# Side-chain replacements in a nanobody against an ArpU-family regulator

The target is an ArpU-family phage transcriptional regulator from Terribacillus, or possibly one domain of it.

Target sequence: MLEYISKADRKIVRKSVEDLFERYRMAKFLGKAEEEFKPLIDAIYRLPEVEKKLVVAKYLSNESEYLADYQVYSYHFDPPISQVTYTKIRDRAFLKLALIFNLCPELDLLGEKGNV

Starting nanobody: QVKLEESGGGLVQAGRSLRLSCAASEHLPFFYSMGWFRQAPGKERESVAVIETLGGSASYADSVKGRFTISRDNAKKTLYLQMNSLKPEDTAVYYCAARYSKYGRFTSWGQGTQVTVSS

This is the structural model for those sequences.
Amino acid sequence: MLEYISKADRKIVRKSVEDLFERYRMAKFLGKAEEEFKPLIDAIYRLPEVEKKLVVAKYLSNESEYLADYQVYSYHFDPPISQVTYTKIRDRAFLKLALIFNLCPELDLLGEKGNV
Amino acid sequence: QVKLEESGGGLVQAGRSLRLSCAASEHLPFFYSMGWFRQAPGKERESVAVIETLGGSASYADSVKGRFTISRDNAKKTLYLQMNSLKPEDTAVYYCAARYSKYGRFTSWGQGTQVTVSS
Repeated sequence: MLEYISKADRKIVRKSVEDLFERYRMAKFLGKAEEEFKPLIDAIYRLPEVEKKLVVAKYLSNESEYLADYQVYSYHFDPPISQVTYTKIRDRAFLKLALIFNLCPELDLLGEKGNV
Repeated sequence: QVKLEESGGGLVQAGRSLRLSCAASEHLPFFYSMGWFRQAPGKERESVAVIETLGGSASYADSVKGRFTISRDNAKKTLYLQMNSLKPEDTAVYYCAARYSKYGRFTSWGQGTQVTVSS
């Protein structure tokens, strides 16, 4: 899945999804997330369990900016997972979220155009 | 694909006001920023006003500062441009546009609405 997406494009996807989560956390602090971000929450809860666990632990809390990645892969997984495995899980979740919400419309994340 | 639809354009005398609206098919906080652009005949499309979703920070072209105000209503999924003290030089097709991230360009565009300012 991720192998055909360039390193530069994966970085754009990651930053775009992280920016979306920042907007979500602001909406949550303001008490508006359930109204404005319901589709995001619904999509997160359709993710495979390991992807959902990562996203919920790292990105949905207002404390997310103070929580390091190693704290998630060392303490929110039992047994702990490697940094490489953590990165793979995150990138897979983020690709799905970017596709669902069209966060990167100029990127061909499904490979529908790039093979011509 | 998000759809953006502008309304509120028309013919107006110089010195008068218009308010443009842009209805979006998606909740506005999903966009990193939204804006109004315009294109006069024979000219390149130019940025008029841009508003960021977080904090509501807005920027304006020098030619419209103090006269135009960008705003949004998240509940109605609508972006606005209040255009006061209109000048003939403001005559253009006005486009609503959205950008999904600060690392990309504006890629979602409305069809445009004509604003014509007569002397």

Numbering runs sequentially along each chain, without an antibody scheme. All structures and binding effects here come from computation, and none has been measured.

The site is largely helical and mixes charged and hydrophobic residues. The nanobody's first binding loop, CDR1, meets target Leu20, Arg23, Glu36, Phe37 and Phe101. CDR2 lies against target Glu22, Arg23 and Met26, while CDR3 reaches from target Lys15 and Ser16 to the loop spanning Asn102 to Glu106. All replacements are in the binder, and each trial modifies the running best, initially the starting design.

Trial 1. With aspartate in place of Tyr103 and glycine in place of Thr107, computed binding goes down sharply. The tyrosine rests against target Lys15, and the threonine against target Pro105 and Glu106. Aspartate could pair with lysine, but both replacements remove packing surface. The variant has no reliable modelled position, so that explanation is tentative.

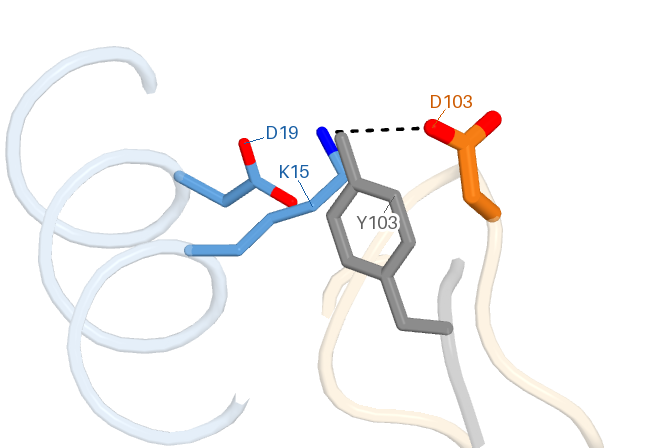
Aspartate in place of Tyr103 near target Lys15 and Asp19, with the old side chain gray, the new one orange and target residues blue. In every panel, a dashed line is a polar contact in that particular model; the text follows the consensus of the predictions, so the two can differ.

Trial 2. Lysine in place of Ser101 and glutamine in place of Gly104 send computed binding far down. The serine hydrogen-bonds to target Ser16, and the glycine grazes target Glu106. Longer side chains may not fit here, though their contacts cannot be assigned.

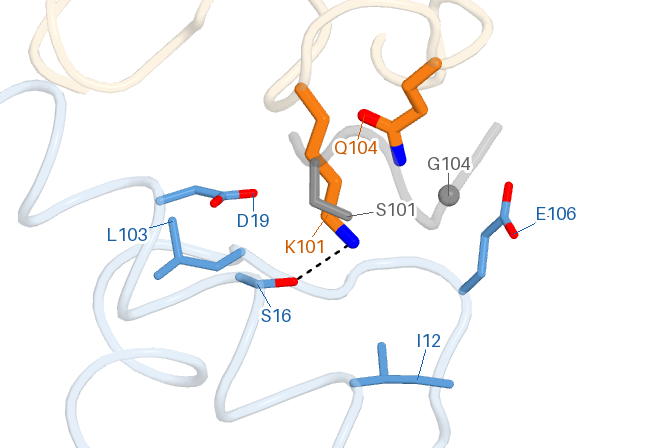
Lysine in place of Ser101 and glutamine in place of Gly104, near target Ser16 and Glu106.

Trial 3. Computed binding goes down steeply with lysine in place of Tyr100 and glutamate in place of Lys102. The tyrosine covers target Asn102, Leu103 and Pro105, while Lys102 lies near target Asp19. The new arrangement is uncertain, but lost ring packing and repulsion between acids are both plausible costs.

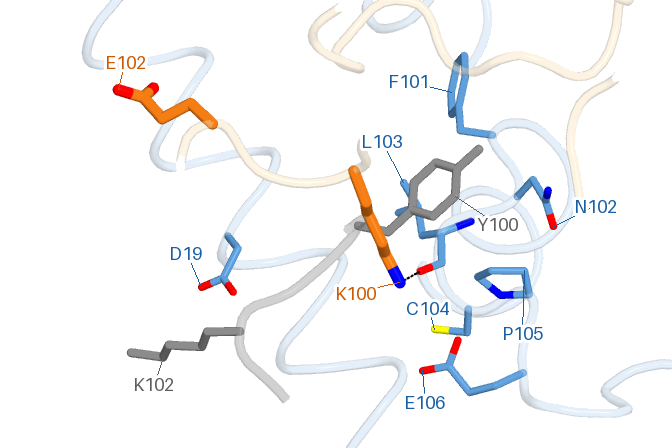
Lysine in place of Tyr100 and glutamate in place of Lys102, near target Asp19 and Leu103.

Trial 4. Arginine in place of Lys102 accompanies aspartate in place of Tyr103, and computed binding goes far down. No dependable complex emerges. Arginine preserves the positive charge near target Asp19, so suspicion falls on losing the ring against target Lys15, although the aspartate is never tested alone.

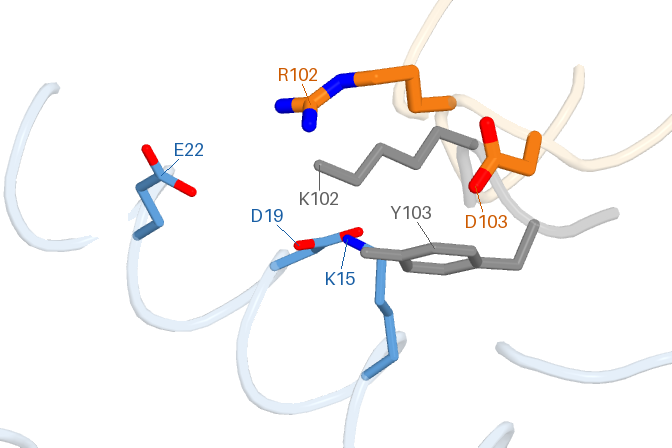
Arginine in place of Lys102 and aspartate in place of Tyr103, near target Lys15, Asp19 and Glu22.

Trial 5. Lysine in place of Gly104 and glycine in place of Arg105 bring computed binding down heavily. Arg105 holds target Glu106 through a salt bridge and a backbone hydrogen bond. The variant's placement is unresolved, but a positive charge one position earlier is probably a poor substitute, since salt bridges depend on geometry.

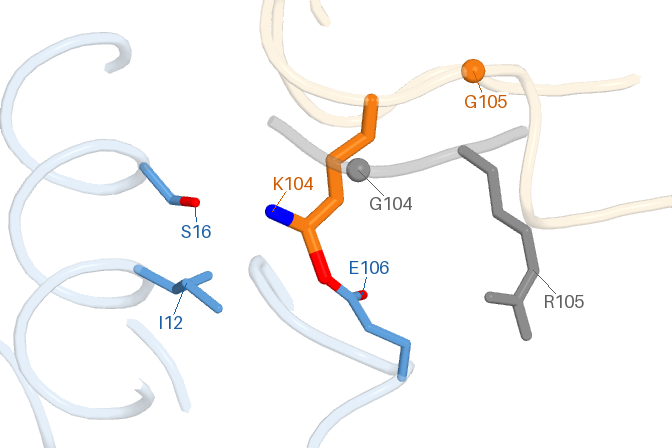
Lysine in place of Gly104 and glycine in place of Arg105, near target Ser16 and Glu106.

Trial 6. With phenylalanine in place of both Tyr32 and Leu54, computed binding goes down. The tyrosine only brushes target Asp19 and Arg23, whereas the leucine nestles against target Glu22, Arg23 and Met26. A rigid ring may crowd position 54, though there is no trustworthy structure to show it.

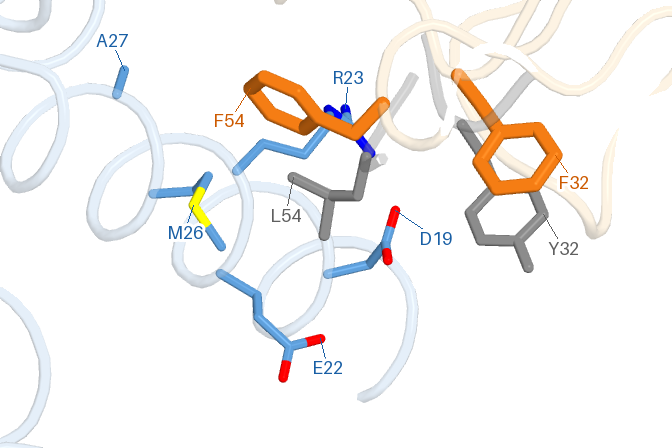
Phenylalanine in place of Tyr32 and Leu54, near target Asp19, Arg23 and Met26.

Trial 7. Histidine in place of Phe31 and arginine in place of Gly104 take computed binding a long way down. The original residues make only glancing contact, with target Arg23 and Glu106 respectively, and the variant cannot be placed reliably. The contacts do not explain this loss.

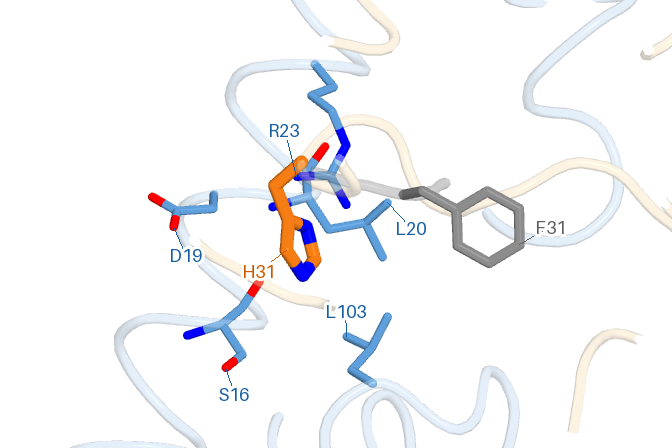
Histidine in place of Phe31, overlaid on the earlier design's pose, near target Asp19, Leu20 and Arg23.

Trial 8. With leucine in place of Phe30 and lysine in place of Tyr32, computed binding goes up, and this becomes the running best. Leucine gives up target Leu20 but keeps the packing against target Phe37 and Phe101 and the backbone hydrogen bond to target Arg23. Lysine turns a marginal contact into packing against target Asp19 and Arg23, with a salt bridge to Asp19. That charge pairing may help, but either replacement could be responsible.

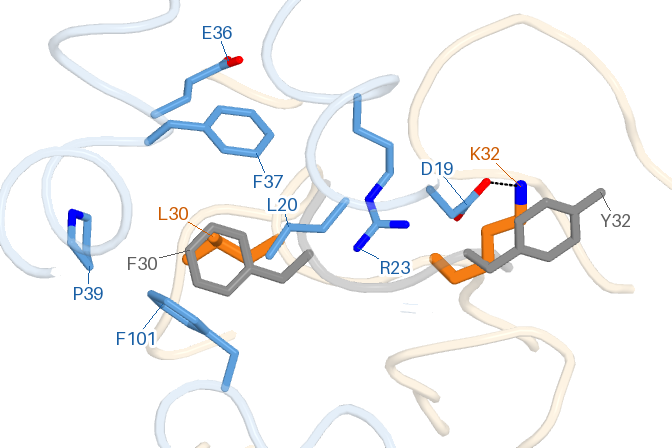
Leucine in place of Phe30 and lysine in place of Tyr32, near target Asp19, Arg23 and Phe37.

Trial 9. Arginine in place of His27 and glutamine in place of Tyr100 drive computed binding far down. In the running best, the histidine lies against target Glu35 and Glu36, and the tyrosine against target Phe101 and Leu103. Arginine suits the acids in principle, but losing two rings may outweigh that. The new contacts remain uncertain.

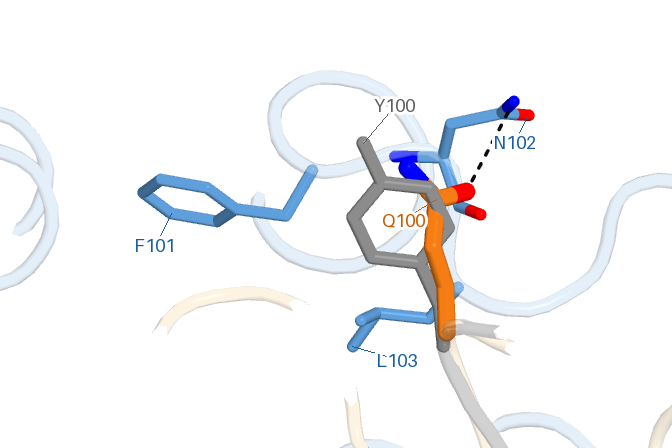
Glutamine in place of Tyr100, near target Phe101, Asn102 and Leu103.

Trial 10. Computed binding goes down sharply with valine in place of Pro29 and tyrosine in place of Lys32. Valine retains proline's contacts with target Arg23, Glu36 and Phe37. Tyrosine still meets target Arg23 but loses the packing and salt bridge with Asp19, and binder Tyr103 leaves target Ile12. This suggests that the lysine matters, without excluding a cost from valine.

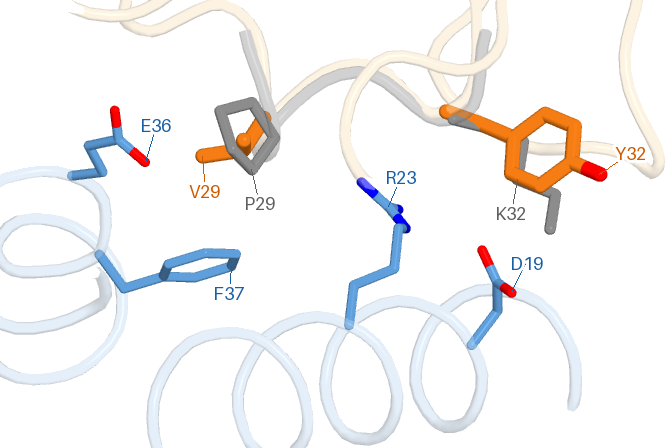
Valine in place of Pro29 and tyrosine in place of Lys32, near target Asp19, Arg23 and Glu36.

Trial 11. Phenylalanine in place of His27 joins tryptophan in place of Tyr100, and computed binding goes down greatly. The original rings meet target Glu35 and Glu36, and target Phe101 and Leu103, respectively. The new ones have no well-defined position. Being aromatic is apparently not enough: polarity at 27 or size at 100 may also count.

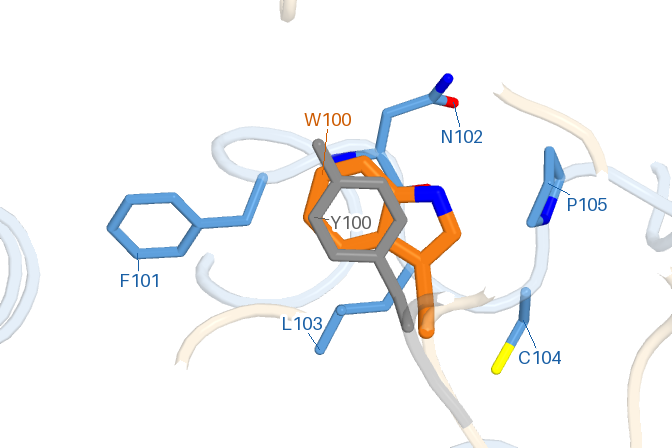
Tryptophan in place of Tyr100, near target Phe101, Leu103 and Pro105.

Trial 12. Leucine in place of Phe31 and valine in place of Leu54 send computed binding far up, giving a new running best. Position 31 goes from skimming target Arg23 to forming a backbone hydrogen bond with it. Valine keeps target Arg23 and Met26 and adds Phe37. Binder His27 trades target Glu35 for Pro39, and binder framework residue Asn74 gains packing and a hydrogen bond with target Glu36. Binder Lys32 and Tyr103 lose packing against target Asp19 and Ile12, respectively. Together, the smaller side chains may let the nanobody settle into a better fit.

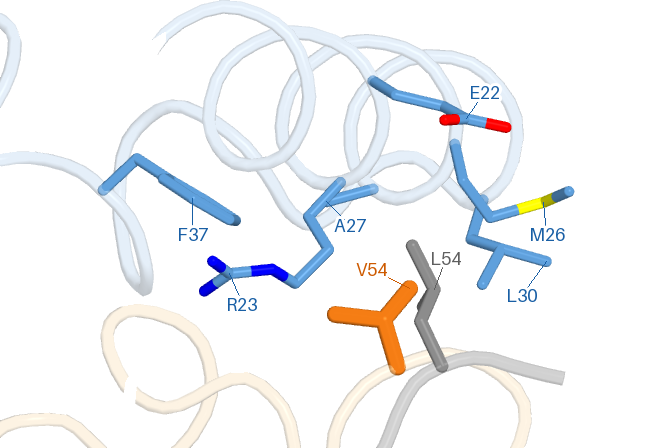
Valine in place of Leu54, near target Arg23, Met26 and Phe37.

Trial 13. With valine in place of both Leu31 and Tyr100, computed binding goes down steeply. Position 31 loses its backbone hydrogen bond to target Arg23, as does binder Pro29. Position 100 keeps target Arg23 and Leu103 but loses Asn102, and binder His27 leaves target Glu36 and Pro39. Extra hydrophobic contacts from binder Leu30 and Val54 apparently cannot compensate.

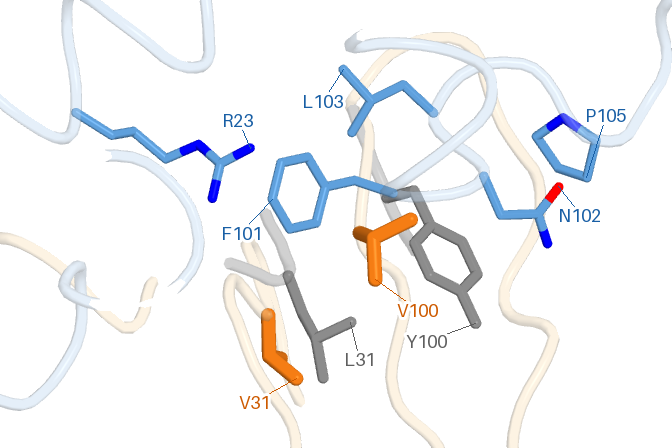
Valine in place of Leu31 and Tyr100, near target Arg23, Asn102 and Leu103.

Trial 14. Phenylalanine in place of Leu30 and serine in place of Thr107 bring computed binding down. The ring adds contacts with target Leu20 and Leu40, but serine, lacking threonine's methyl group, surrenders the packing against target Pro105 and Glu106. Binder Arg105 also loses its backbone hydrogen bond to that glutamate, and binder His27 and Asn74 lose some packing. Gains in one patch may be outweighed elsewhere.

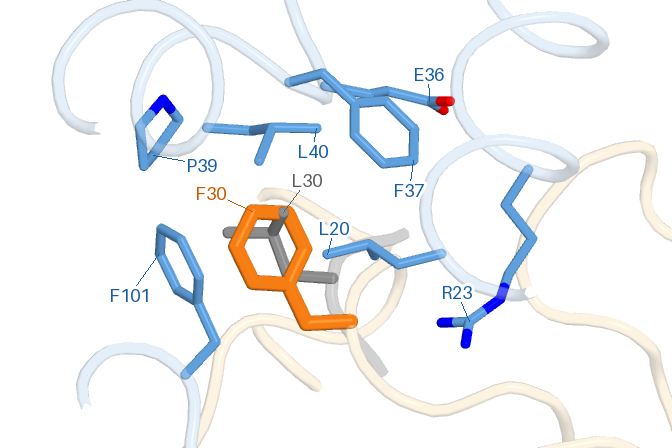
Phenylalanine in place of binder Leu30, near target Leu20, Phe37 and Leu40.

Trial 15. Computed binding goes far down with asparagine in place of both Leu30 and Ser101. The leucine sits among target Phe37, Pro39 and Phe101, where burying a polar amide would probably be costly. Serine's hydrogen bond to target Ser16 may also suffer, but the modelled complex is too uncertain to tell.

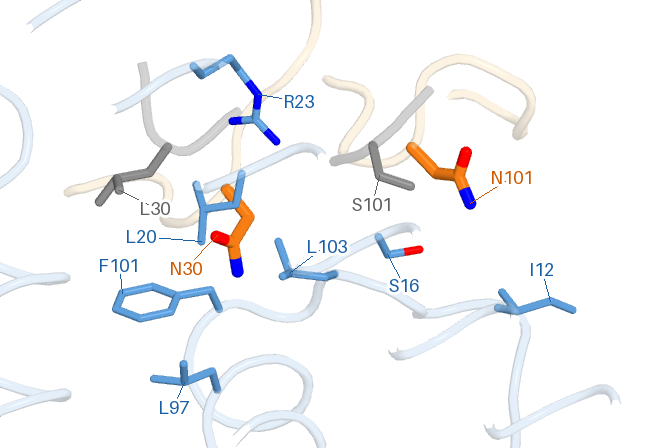
Asparagine in place of binder Leu30 and Ser101, overlaid on the earlier design's pose, near target Ser16 and Phe101.

Trial 16. Alanine in place of Pro29 accompanies serine in place of Gly55, and computed binding goes up, so both enter the running best. Alanine keeps proline's contacts and adds a backbone hydrogen bond to target Glu36, plausibly through the amide hydrogen that proline lacks. Position 55 has no persistent target contact before or after, though serine could influence loop shape. Binder Val54 gains target Ala27 and binder Tyr103 gains target Asp19, while binder Leu31 loses its hydrogen bond to target Arg23.

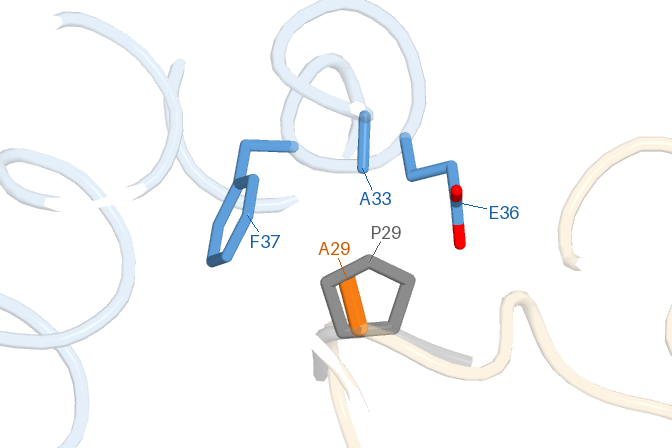
Alanine in place of Pro29, near target Ala33, Glu36 and Phe37.

Trial 17. With threonine in place of Leu31 and glutamine in place of Arg105, computed binding goes down sharply. Threonine gains a backbone hydrogen bond to target Arg23, but binder Ala29 loses its own, and binder His27 leaves target Glu36 and Pro39. Neutral glutamine keeps the backbone bond to target Glu106 without the salt bridge or packing, a likely part of the cost.

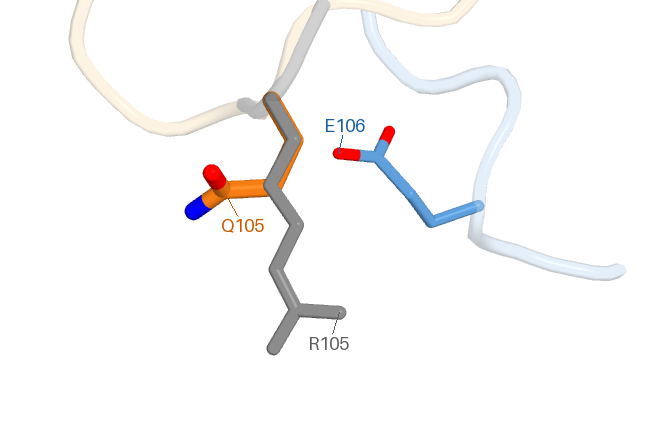
Glutamine in place of Arg105, near target Glu106.

The best design overall comes from trial 16, with computed binding far above that of the start. It carries Ala29, Leu30, Leu31, Lys32, Val54 and Ser55.

Final nanobody: QVKLEESGGGLVQAGRSLRLSCAASEHLALLKSMGWFRQAPGKERESVAVIETVSGSASYADSVKGRFTISRDNAKKTLYLQMNSLKPEDTAVYYCAARYSKYGRFTSWGQGTQVTVSS

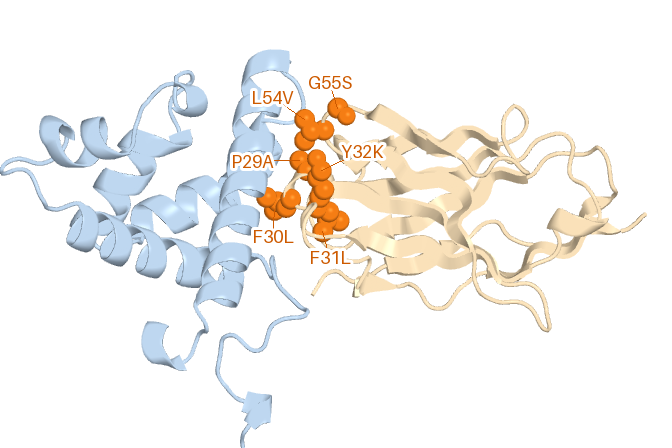
The final complex, with the target pale blue, the binder pale orange and side chains that differ from the start as orange spheres.

Against this target, the predictions favor compact side chains around target Arg23 and Phe37, although paired replacements leave individual contributions uncertain. In the binder, that means alanine at 29, whose backbone bonds to target Arg23 and Glu36, leucine at 30 for the hydrophobic patch, leucine at 31 and valine at 54. Lysine appears preferable at 32, though its salt bridge is absent from the final model. Polar His27 and Asn74 in the binder flank target Glu36.

In CDR3, the predictions favor the original residues: tyrosines at 100 and 103 for packing, small Ser101 for target Ser16, Thr107 against target Pro105, and positive Lys102 and Arg105 for salt bridges to target Glu22 and Glu106. Every trial that alters this loop lowers computed binding. The predictions also argue against acids at binder positions 102 and 103, a neutral residue at 105, a polar one at 30 and added bulk at 54.